The target was an HNH domain-containing protein from bacteria, possibly a single domain of it: MAWVFLRSDPIDGLDPNEWRRDLCGATIRRSEHGNTESKHGWEIDHVQPVAFGGGDELENLQPLQWENNRAKGNGLLRCAVRS

The starting binder was a nanobody (VHH) of 123 residues: QVQLQESGGGLVQAGGSLRLSCTASGRLSSNAVLGWFRQAPGKDREFVAAIYWGDGVTDNAGSVKGRFTISRDNAKNTVYLQMNSLKPEDTAVYYCAALNSGSRNYPDVSLYWGQGTQVTVSS

Backbone model:
């Protein structure tokens, strides 16, 4: 879902169509959704995890750099990567 | 506390064009995301297009890429959907949506919907 990528911060000096920052400050690239072989790969994160009643509603979805997403799991956001 | 009002729907022949408008009353933050969804009878509501309020960066669903363009006018608190090369399968109720927040943390984010505007594309 492309809407989710826009829920991120633009980066001064970079093309905001392609490069943004997740909540942790990690640089993510629009074209690398799901790419766990790139430091700029990102995944859709449920801010409130499904295990705790979070759903697929748009306000509960954000882009998260994939290592940051793994570090979070079903717990609190733990930022492994910043840039 | 944000209200959305759509306009510009109607009946149009295949191949034609329409421009939808959505005006927000209330304050939109620079990190708000506004956009359009549509729902055809018997189907789930689907994403059409979105725009980041702060810088105007957009994204479109693959099914409308190249035909629909979302834009904004900050001074009027309005987003537009220009729909070109319309097809009968574009027939749906089009809903404006706004994801507005003082911060990006759930539950501080609020999602608002308009009442919808009907678009009917005849063959």
């Amino acid at each position: 879902m492309a809407w989710v990528f826009l829920r991120s911060d633009p980066i001064d000096g970079l093309d905001p169509n392609e490069w943004r920052r997740d909540l942790c400050g990690a640089t993510i690239r629009r074209s690398e959704h799901g790419n766990t072989e790139s430091k700029h790969g990102w995944e859709i994160d449920h801010v409130q995890p499904v295990a705790f009643g979070g759903g697929d509603e748009l306000e509960n979805l954000q882009p998260l750099q994939w290592e940051n997403n793994r570090a979070k799991g079903n717990g609190l956001l733990r930022c492994a990567v910043r840039s | 506390q944000v209200q959305l009002q759509e306009s510009g729907g109607g009946l149009v022949q295949a191949g034609g064009s329409l421009r939808l408008s959505c005006t927000a009353s209330g304050r939109l933050s620079s990190n708000a995301v506004l956009g359009w969804f549509r729902q055809a009878p018997g189907k789930d509501r689907e994403f059409v297009a979105a725009i980041y309020w702060g810088d105007g960066v957009t994204d479109n669903a693959g099914s409308v890429k190249g035909r629909f363009t979302i834009s904004r006018d900050n001074a009027k608190n309005t987003v537009y959907l220009q729909m070109n090369s319309l097809k009968p399968e574009d027939t749906a109720v089009y809903y404006c949506a706004a994801l507005n927040s003082g911060s990006r943390n759930y539950p501080d984010v609020s999602l608002y919907w308009g009442q919808g505007t009907q678009v009917t594309v005849s063959s």

Residues are numbered sequentially along each chain, not by an antibody scheme. The site on the target comprised Ala2, Trp3, Leu6, Leu58 and Glu59 in helices, Arg20 in a strand, and Arg7, Asp9, Pro10, Pro16, Asn17 and Arg30 in loops. All structures and binding effects described here were computed, not measured. Each mutant was compared with its parent, the best design at that point.

## Ala97→Asp and Leu111→Ala

In the binder's CDR3, Ala97 lay against target Trp3, and Leu111 against target Leu58 and Glu59. With Ala97→Asp and Leu111→Ala, the binder was predicted to bind less strongly. No reliable complex emerged. Burying a carboxylate beside tryptophan may have been costly, although the edits were not separated here.

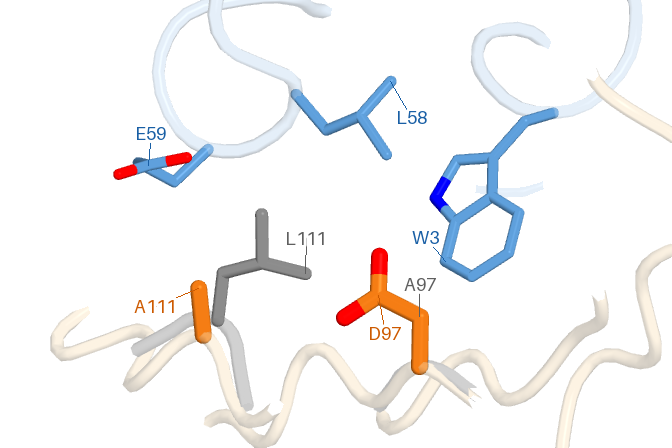
Ala97→Asp and Leu111→Ala laid onto the parent's pose near target Trp3, Leu58 and Glu59, with old side chains gray, new ones orange and target residues blue. The close-ups each come from a single predicted structure, whose polar contacts are dashed; a bond that most other predictions lack is treated as absent in the text.

## Val33→Leu and Leu111→Tyr

Val33, in CDR1, touched target Trp3 and Leu6, while Leu111 met target Leu58 and Glu59. When the Val33→Leu, Leu111→Tyr mutant was assessed against the parent, its predicted binding was worse. Its placement was uncertain, and either larger side chain could have crowded the helices.

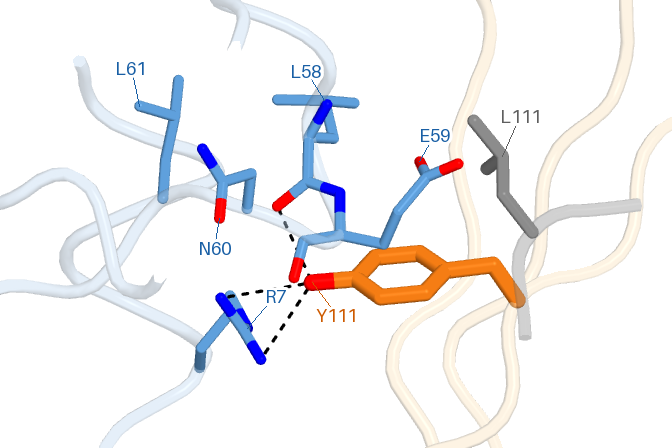
Leu111→Tyr with target Arg7, Leu58 and Glu59.

## Val57→Ile and Val109→Asp

Val57 in CDR2 rested on target Pro16 and Asn17, and Val109 in CDR3 on target Arg7 and Glu59. One would expect the Val57→Ile, Val109→Asp mutant to bind more weakly than the parent. It could not be placed reliably. Extra bulk at 57 or repulsion between Asp109 and target Glu59 might have been responsible.

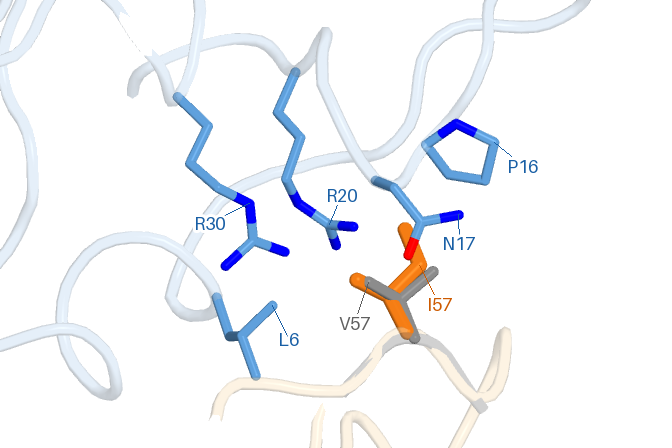
Val57→Ile laid onto the parent's pose near target Pro16 and Asn17.

## Asp59→Val

Asp59 in CDR2 touched target Ala2 and formed a salt bridge with target Arg30. Edited by Asp59→Val, the binder was predicted to bind less strongly. The model gave no dependable pose. Valine cannot pair with a charge, and in this parent apparently nothing made up for the loss.

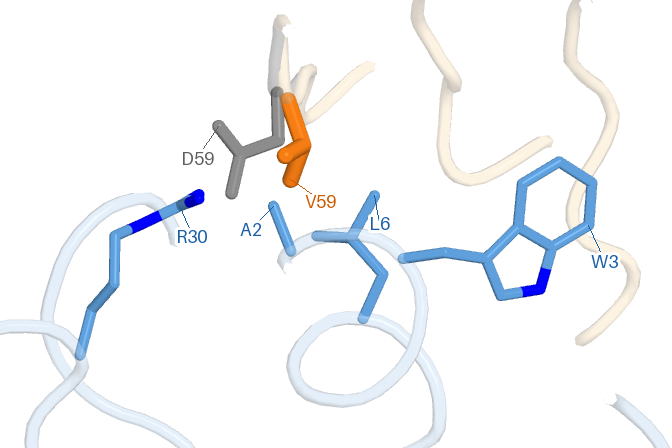
Asp59→Val laid onto the parent's pose near target Ala2, Leu6 and Arg30.

## Tyr52→Trp

Tyr52 in CDR2 leaned on target Pro10. The Tyr52→Trp mutant's computed binding was judged worse than the parent's. No convincing arrangement was found, perhaps because the indole ring needed more room than the site offered.

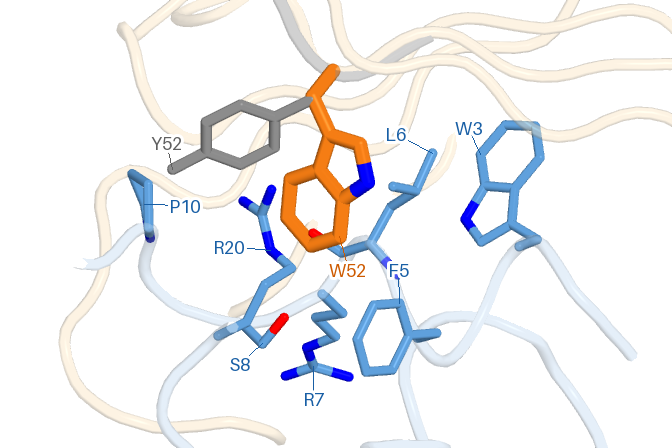
Tyr52→Trp laid onto the parent's pose near target Leu6, Pro10 and Arg20.

## Tyr52→Val and Thr58→Tyr

Alongside Tyr52 and its contact with target Pro10, Thr58 in CDR2 hydrogen-bonded through its backbone to target Arg30. The Tyr52→Val, Thr58→Tyr mutant was expected to bind more tightly, and it became the parent.

Val52 now met target Leu6, Tyr58 kept the backbone bond, and binder Tyr106 lost touch with target Val47. A compact residue at 52 may have let CDR2 settle closer, but neither edit could be credited alone.

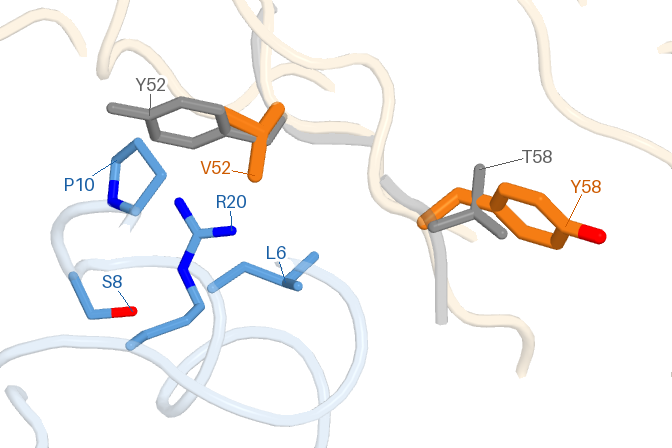
Tyr52→Val and Thr58→Tyr with target Leu6, Pro10 and Arg20.

## Val57→Ala

Val57 now contacted target Leu6, Pro16 and Asn17. With Val57→Ala, the binder was predicted to bind more strongly, and the edit was kept.

Ala57 gave up only Leu6. Nearby, binder Asp55 reached target Pro10, while Tyr58 gained packing and a backbone hydrogen bond with target Asn17. Trimming the side chain probably allowed its neighbours a closer fit.

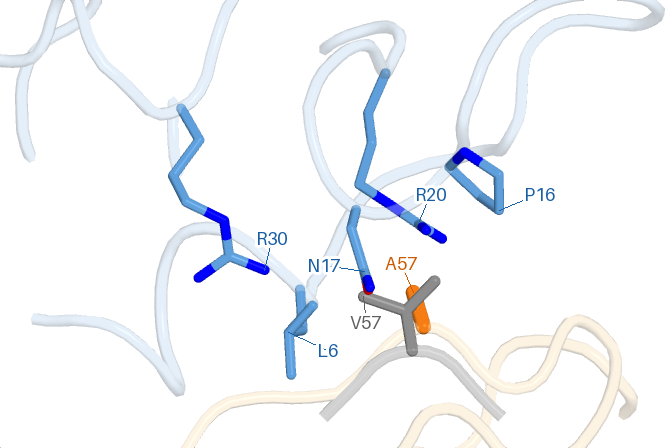
Val57→Ala with target Leu6, Pro16 and Asn17.

## Val52→Asn

Val52 made a nonpolar contact with target Leu6. The Val52→Asn mutant's predicted binding was judged about equivalent, so valine stayed. Asn52 hydrogen-bonded to the backbone of that leucine, and binder Arg104 stopped packing against target Arg7. Modest size seemed to matter more here than polarity.

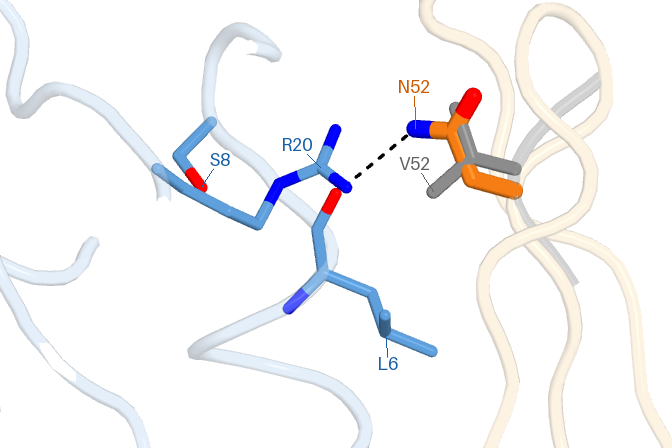
Val52→Asn with target Leu6, Ser8 and Arg20.

## Leu99→Ala and Arg104→Asn

In CDR3, Leu99 lay against target Arg7 and Glu59. Arg104 touched target Arg7 and Leu23, bonded to the Arg7 backbone and formed a salt bridge with target Asp9. One would expect the Leu99→Ala, Arg104→Asn mutant to bind far more weakly. It had no reliable pose. Nonpolar surface and a positive charge were removed together, and either could have mattered.

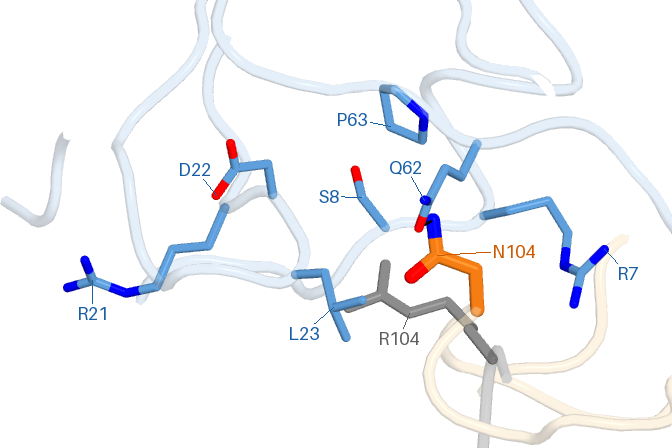
Arg104→Asn with target Arg7, Ser8 and Leu23.

## Asp55→Met

Asp55 in CDR2 sat against target Pro10 and Pro16 and formed a salt bridge with target Arg20. After Asp55→Met, the binder was predicted to bind much less strongly. The complex could not be modelled with confidence. Methionine might suit the prolines, but it would leave Arg20 without its partner, suggesting that the charge was important.

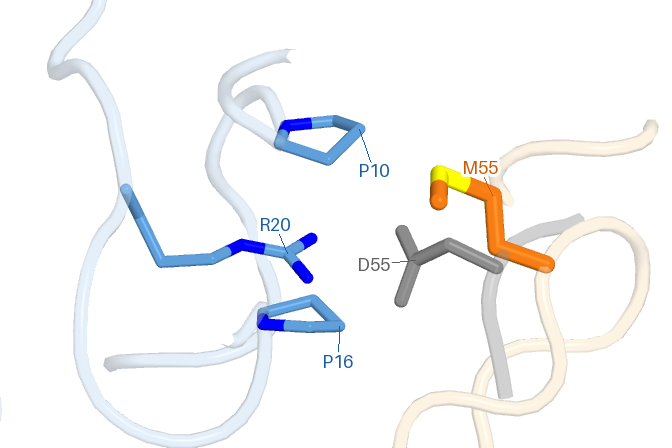
Asp55→Met with target Pro10, Pro16 and Arg20.

## Val33→Ala

Val33 still bridged target Trp3 and Leu6. Against the parent, the Val33→Ala mutant's computed binding was far worse. Ala33 reached Trp3 alone. Losing two methyl groups probably left a gap beside Leu6, in the nonpolar part of the site.

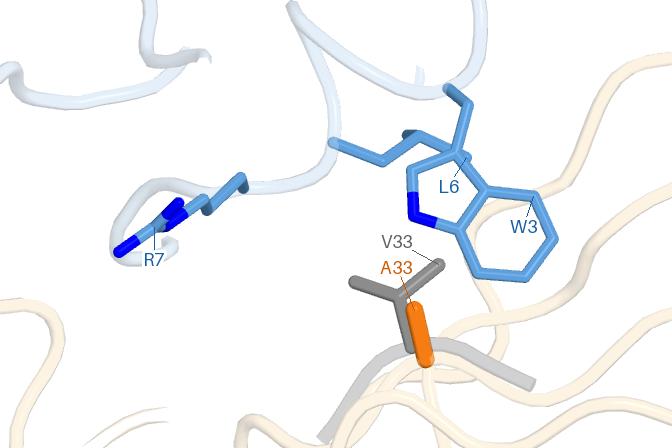
Val33→Ala with target Trp3, Leu6 and Arg7.

## Leu99→Phe

Leu99 rested on target Arg7 and Glu59. The Leu99→Phe mutant would be expected to bind more weakly. Phe99 kept both contacts and added target Trp3, but binder Asp59 no longer packed against target Arg30. The rigid ring may have displaced the binder enough to outweigh its added contact.

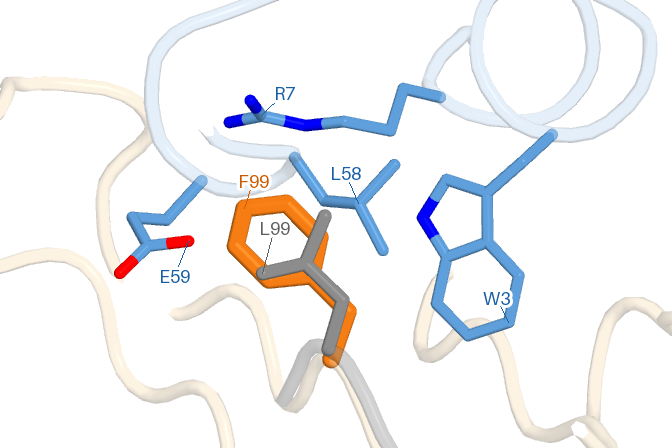
Leu99→Phe with target Trp3, Arg7 and Glu59.

## Asp59→Val and Tyr106→Arg

Asp59 touched target Ala2 and paired with target Arg30, while Tyr106 in CDR3 lay against target Val47, Gln48 and Asn60. With Asp59→Val and Tyr106→Arg, the binder was predicted to bind more strongly, and both edits were carried forward.

Val59 contacted target Ala2, Leu6 and Arg30. Arg106 lay along target Arg7 and Ser8, hydrogen-bonded with Arg7 and formed a salt bridge with target Asp9, while binder Arg104 stopped packing on target Arg7 and Leu23. Since Asp59→Val alone had been unfavorable, the arginine plausibly drove the gain, although the reshaped CDR2 might also have accommodated valine better.

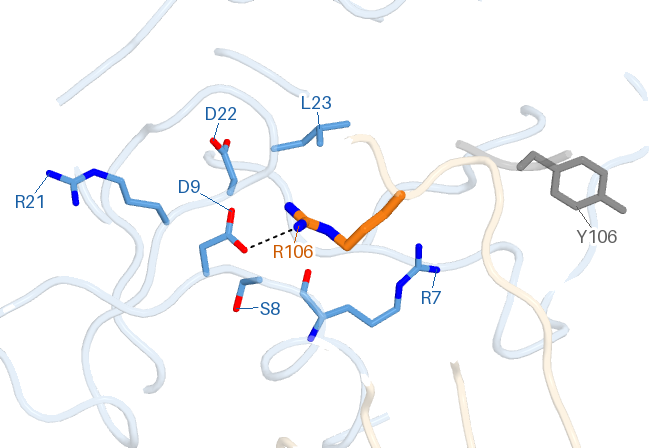
Tyr106→Arg, with the old binder laid onto the new pose, near target Arg7, Ser8 and Asp9.

## Leu111→Ala

Leu111 contacted target Leu58 and Glu59. The Leu111→Ala mutant's predicted binding was judged better, making it the parent.

Ala111 touched only Leu58, and binder Arg106 lost a hydrogen bond to the backbone of target Arg7. These losses did not explain the gain, though relief of crowding was possible. The result pointed to Asp97 as the likelier liability in the first mutant, allowing for the different parent.

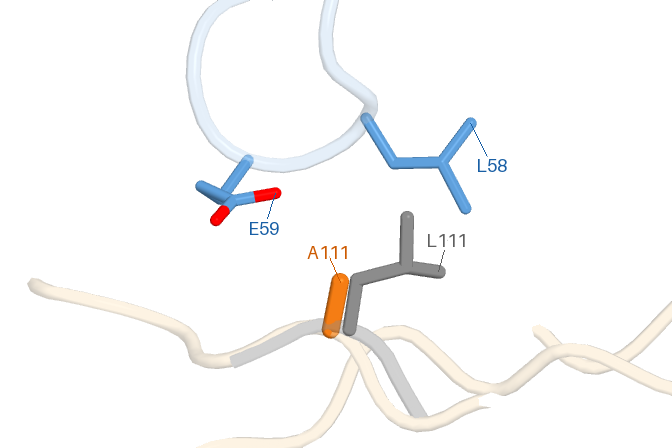
Leu111→Ala with target Leu58 and Glu59.

## Val33→Ile

In this parent, Val33 touched just target Leu6. One would expect the Val33→Ile mutant to bind about as tightly, and it was not adopted. Ile33 kept Leu6 and also reached target Arg7. Isoleucine shares valine's β-branched shape, which may explain why it was tolerated.

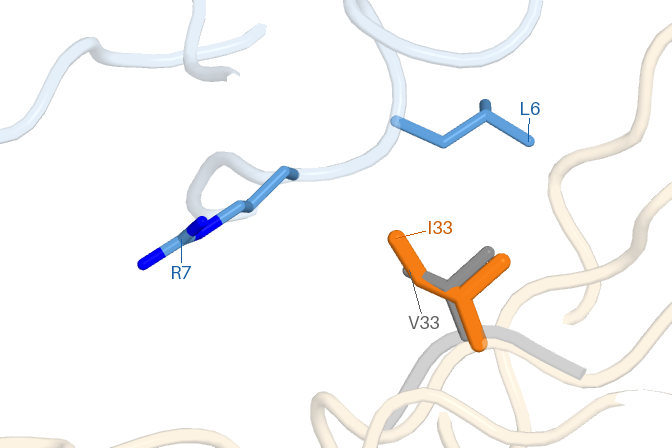
Val33→Ile with target Leu6 and Arg7.

## Val33→Ile and Pro107→Leu

Val33 lay against target Leu6, and Pro107 in CDR3 only grazed target Arg7. Edited by Val33→Ile and Pro107→Leu, the binder was predicted to bind about as strongly, leaving the parent unchanged.

Ile33 again met target Leu6 and Arg7, and Leu107 reached target Leu23 and Val47. Binder Ala111 gained packing and a backbone hydrogen bond with target Glu59. Losing proline's rigidity may have offset these additions.

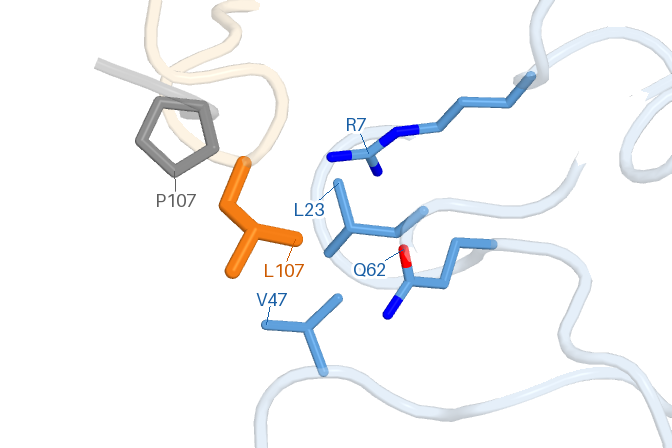
Pro107→Leu with target Arg7, Leu23 and Val47.

## Val33→Ala and Tyr58→Gly

Val33 covered target Leu6, while Tyr58 packed against target Asn17 and made backbone hydrogen bonds to it and to target Arg30. The Val33→Ala, Tyr58→Gly mutant's computed binding was judged far worse. Its pose was unresolved. Glycine may have loosened CDR2, but Val33→Ala alone had already been very unfavorable and could have accounted for the decline.

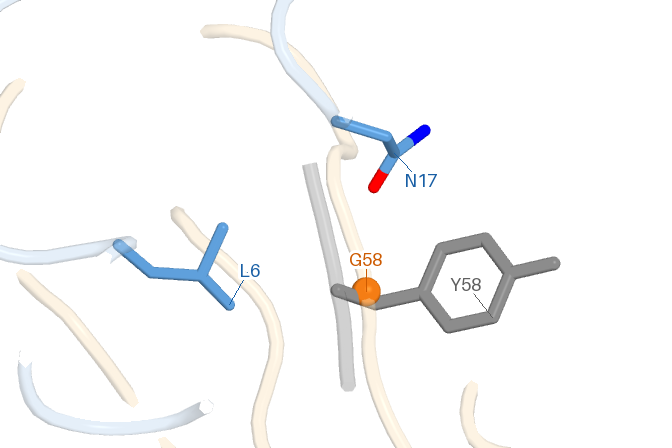
Tyr58→Gly with target Leu6 and Asn17.

## Val33→Gln and Val52→Tyr

Both binder valines, 33 and 52, rested on target Leu6. The Val33→Gln, Val52→Tyr mutant was expected to bind far more weakly. No trustworthy pose was obtained. A polar amide and a bulky ring probably disrupted the packing around that leucine, though their separate effects were unknown.

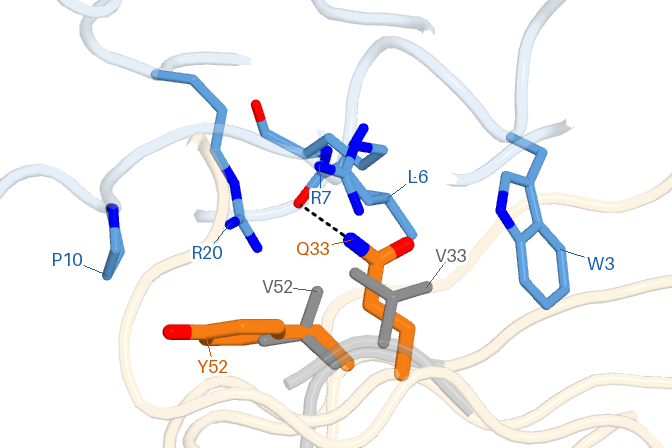
Val33→Gln and Val52→Tyr with target Trp3, Leu6 and Pro10.

## The resulting design and its site

The best design overall carried Tyr52→Val, Val57→Ala, Thr58→Tyr, Asp59→Val, Tyr106→Arg and Leu111→Ala: QVQLQESGGGLVQAGGSLRLSCTASGRLSSNAVLGWFRQAPGKDREFVAAIVWGDGAYVNAGSVKGRFTISRDNAKNTVYLQMNSLKPEDTAVYYCAALNSGSRNRPDVSAYWGQGTQVTVSS

Its interface was modelled with confidence, and its predicted binding was far better than that of the starting nanobody.

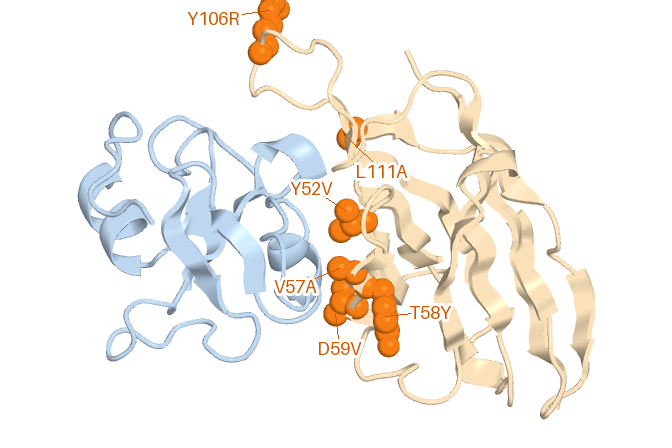
The whole final complex, with the target pale blue, the binder pale orange and side chains that differ from the start as orange spheres.

The predictions favored close nonpolar packing on the target's helices. Binder Val33, Val52 and Val59 surrounded target Leu6, and framework Phe47 met target Trp3. Binder Phe37, Leu99, Ala111 and Trp113 gathered around target Leu58, with Leu99 and Val109 against target Glu59. Position 33 suited valine or isoleucine, 52 valine or asparagine, 57 and 111 alanine, and 99 leucine.

At the polar edge, the models favored an acidic binder residue at 55 facing target Arg20, and retained backbone bonds from binder Tyr58 to target Asn17 and Arg30. Arginine at binder 104 or 106 could pair with target Asp9, but this was less certain, since neither was edited alone or appeared among the final model's main contacts.

The changes to avoid, by these predictions, were shrinking binder position 33, removing the charge at 55, and placing large rings at 52 or 99. Aspartate at 97 or 109 was also suspect, though tested only alongside other edits. Throughout, well-fitted side chains were favored over those that merely touched more of the target.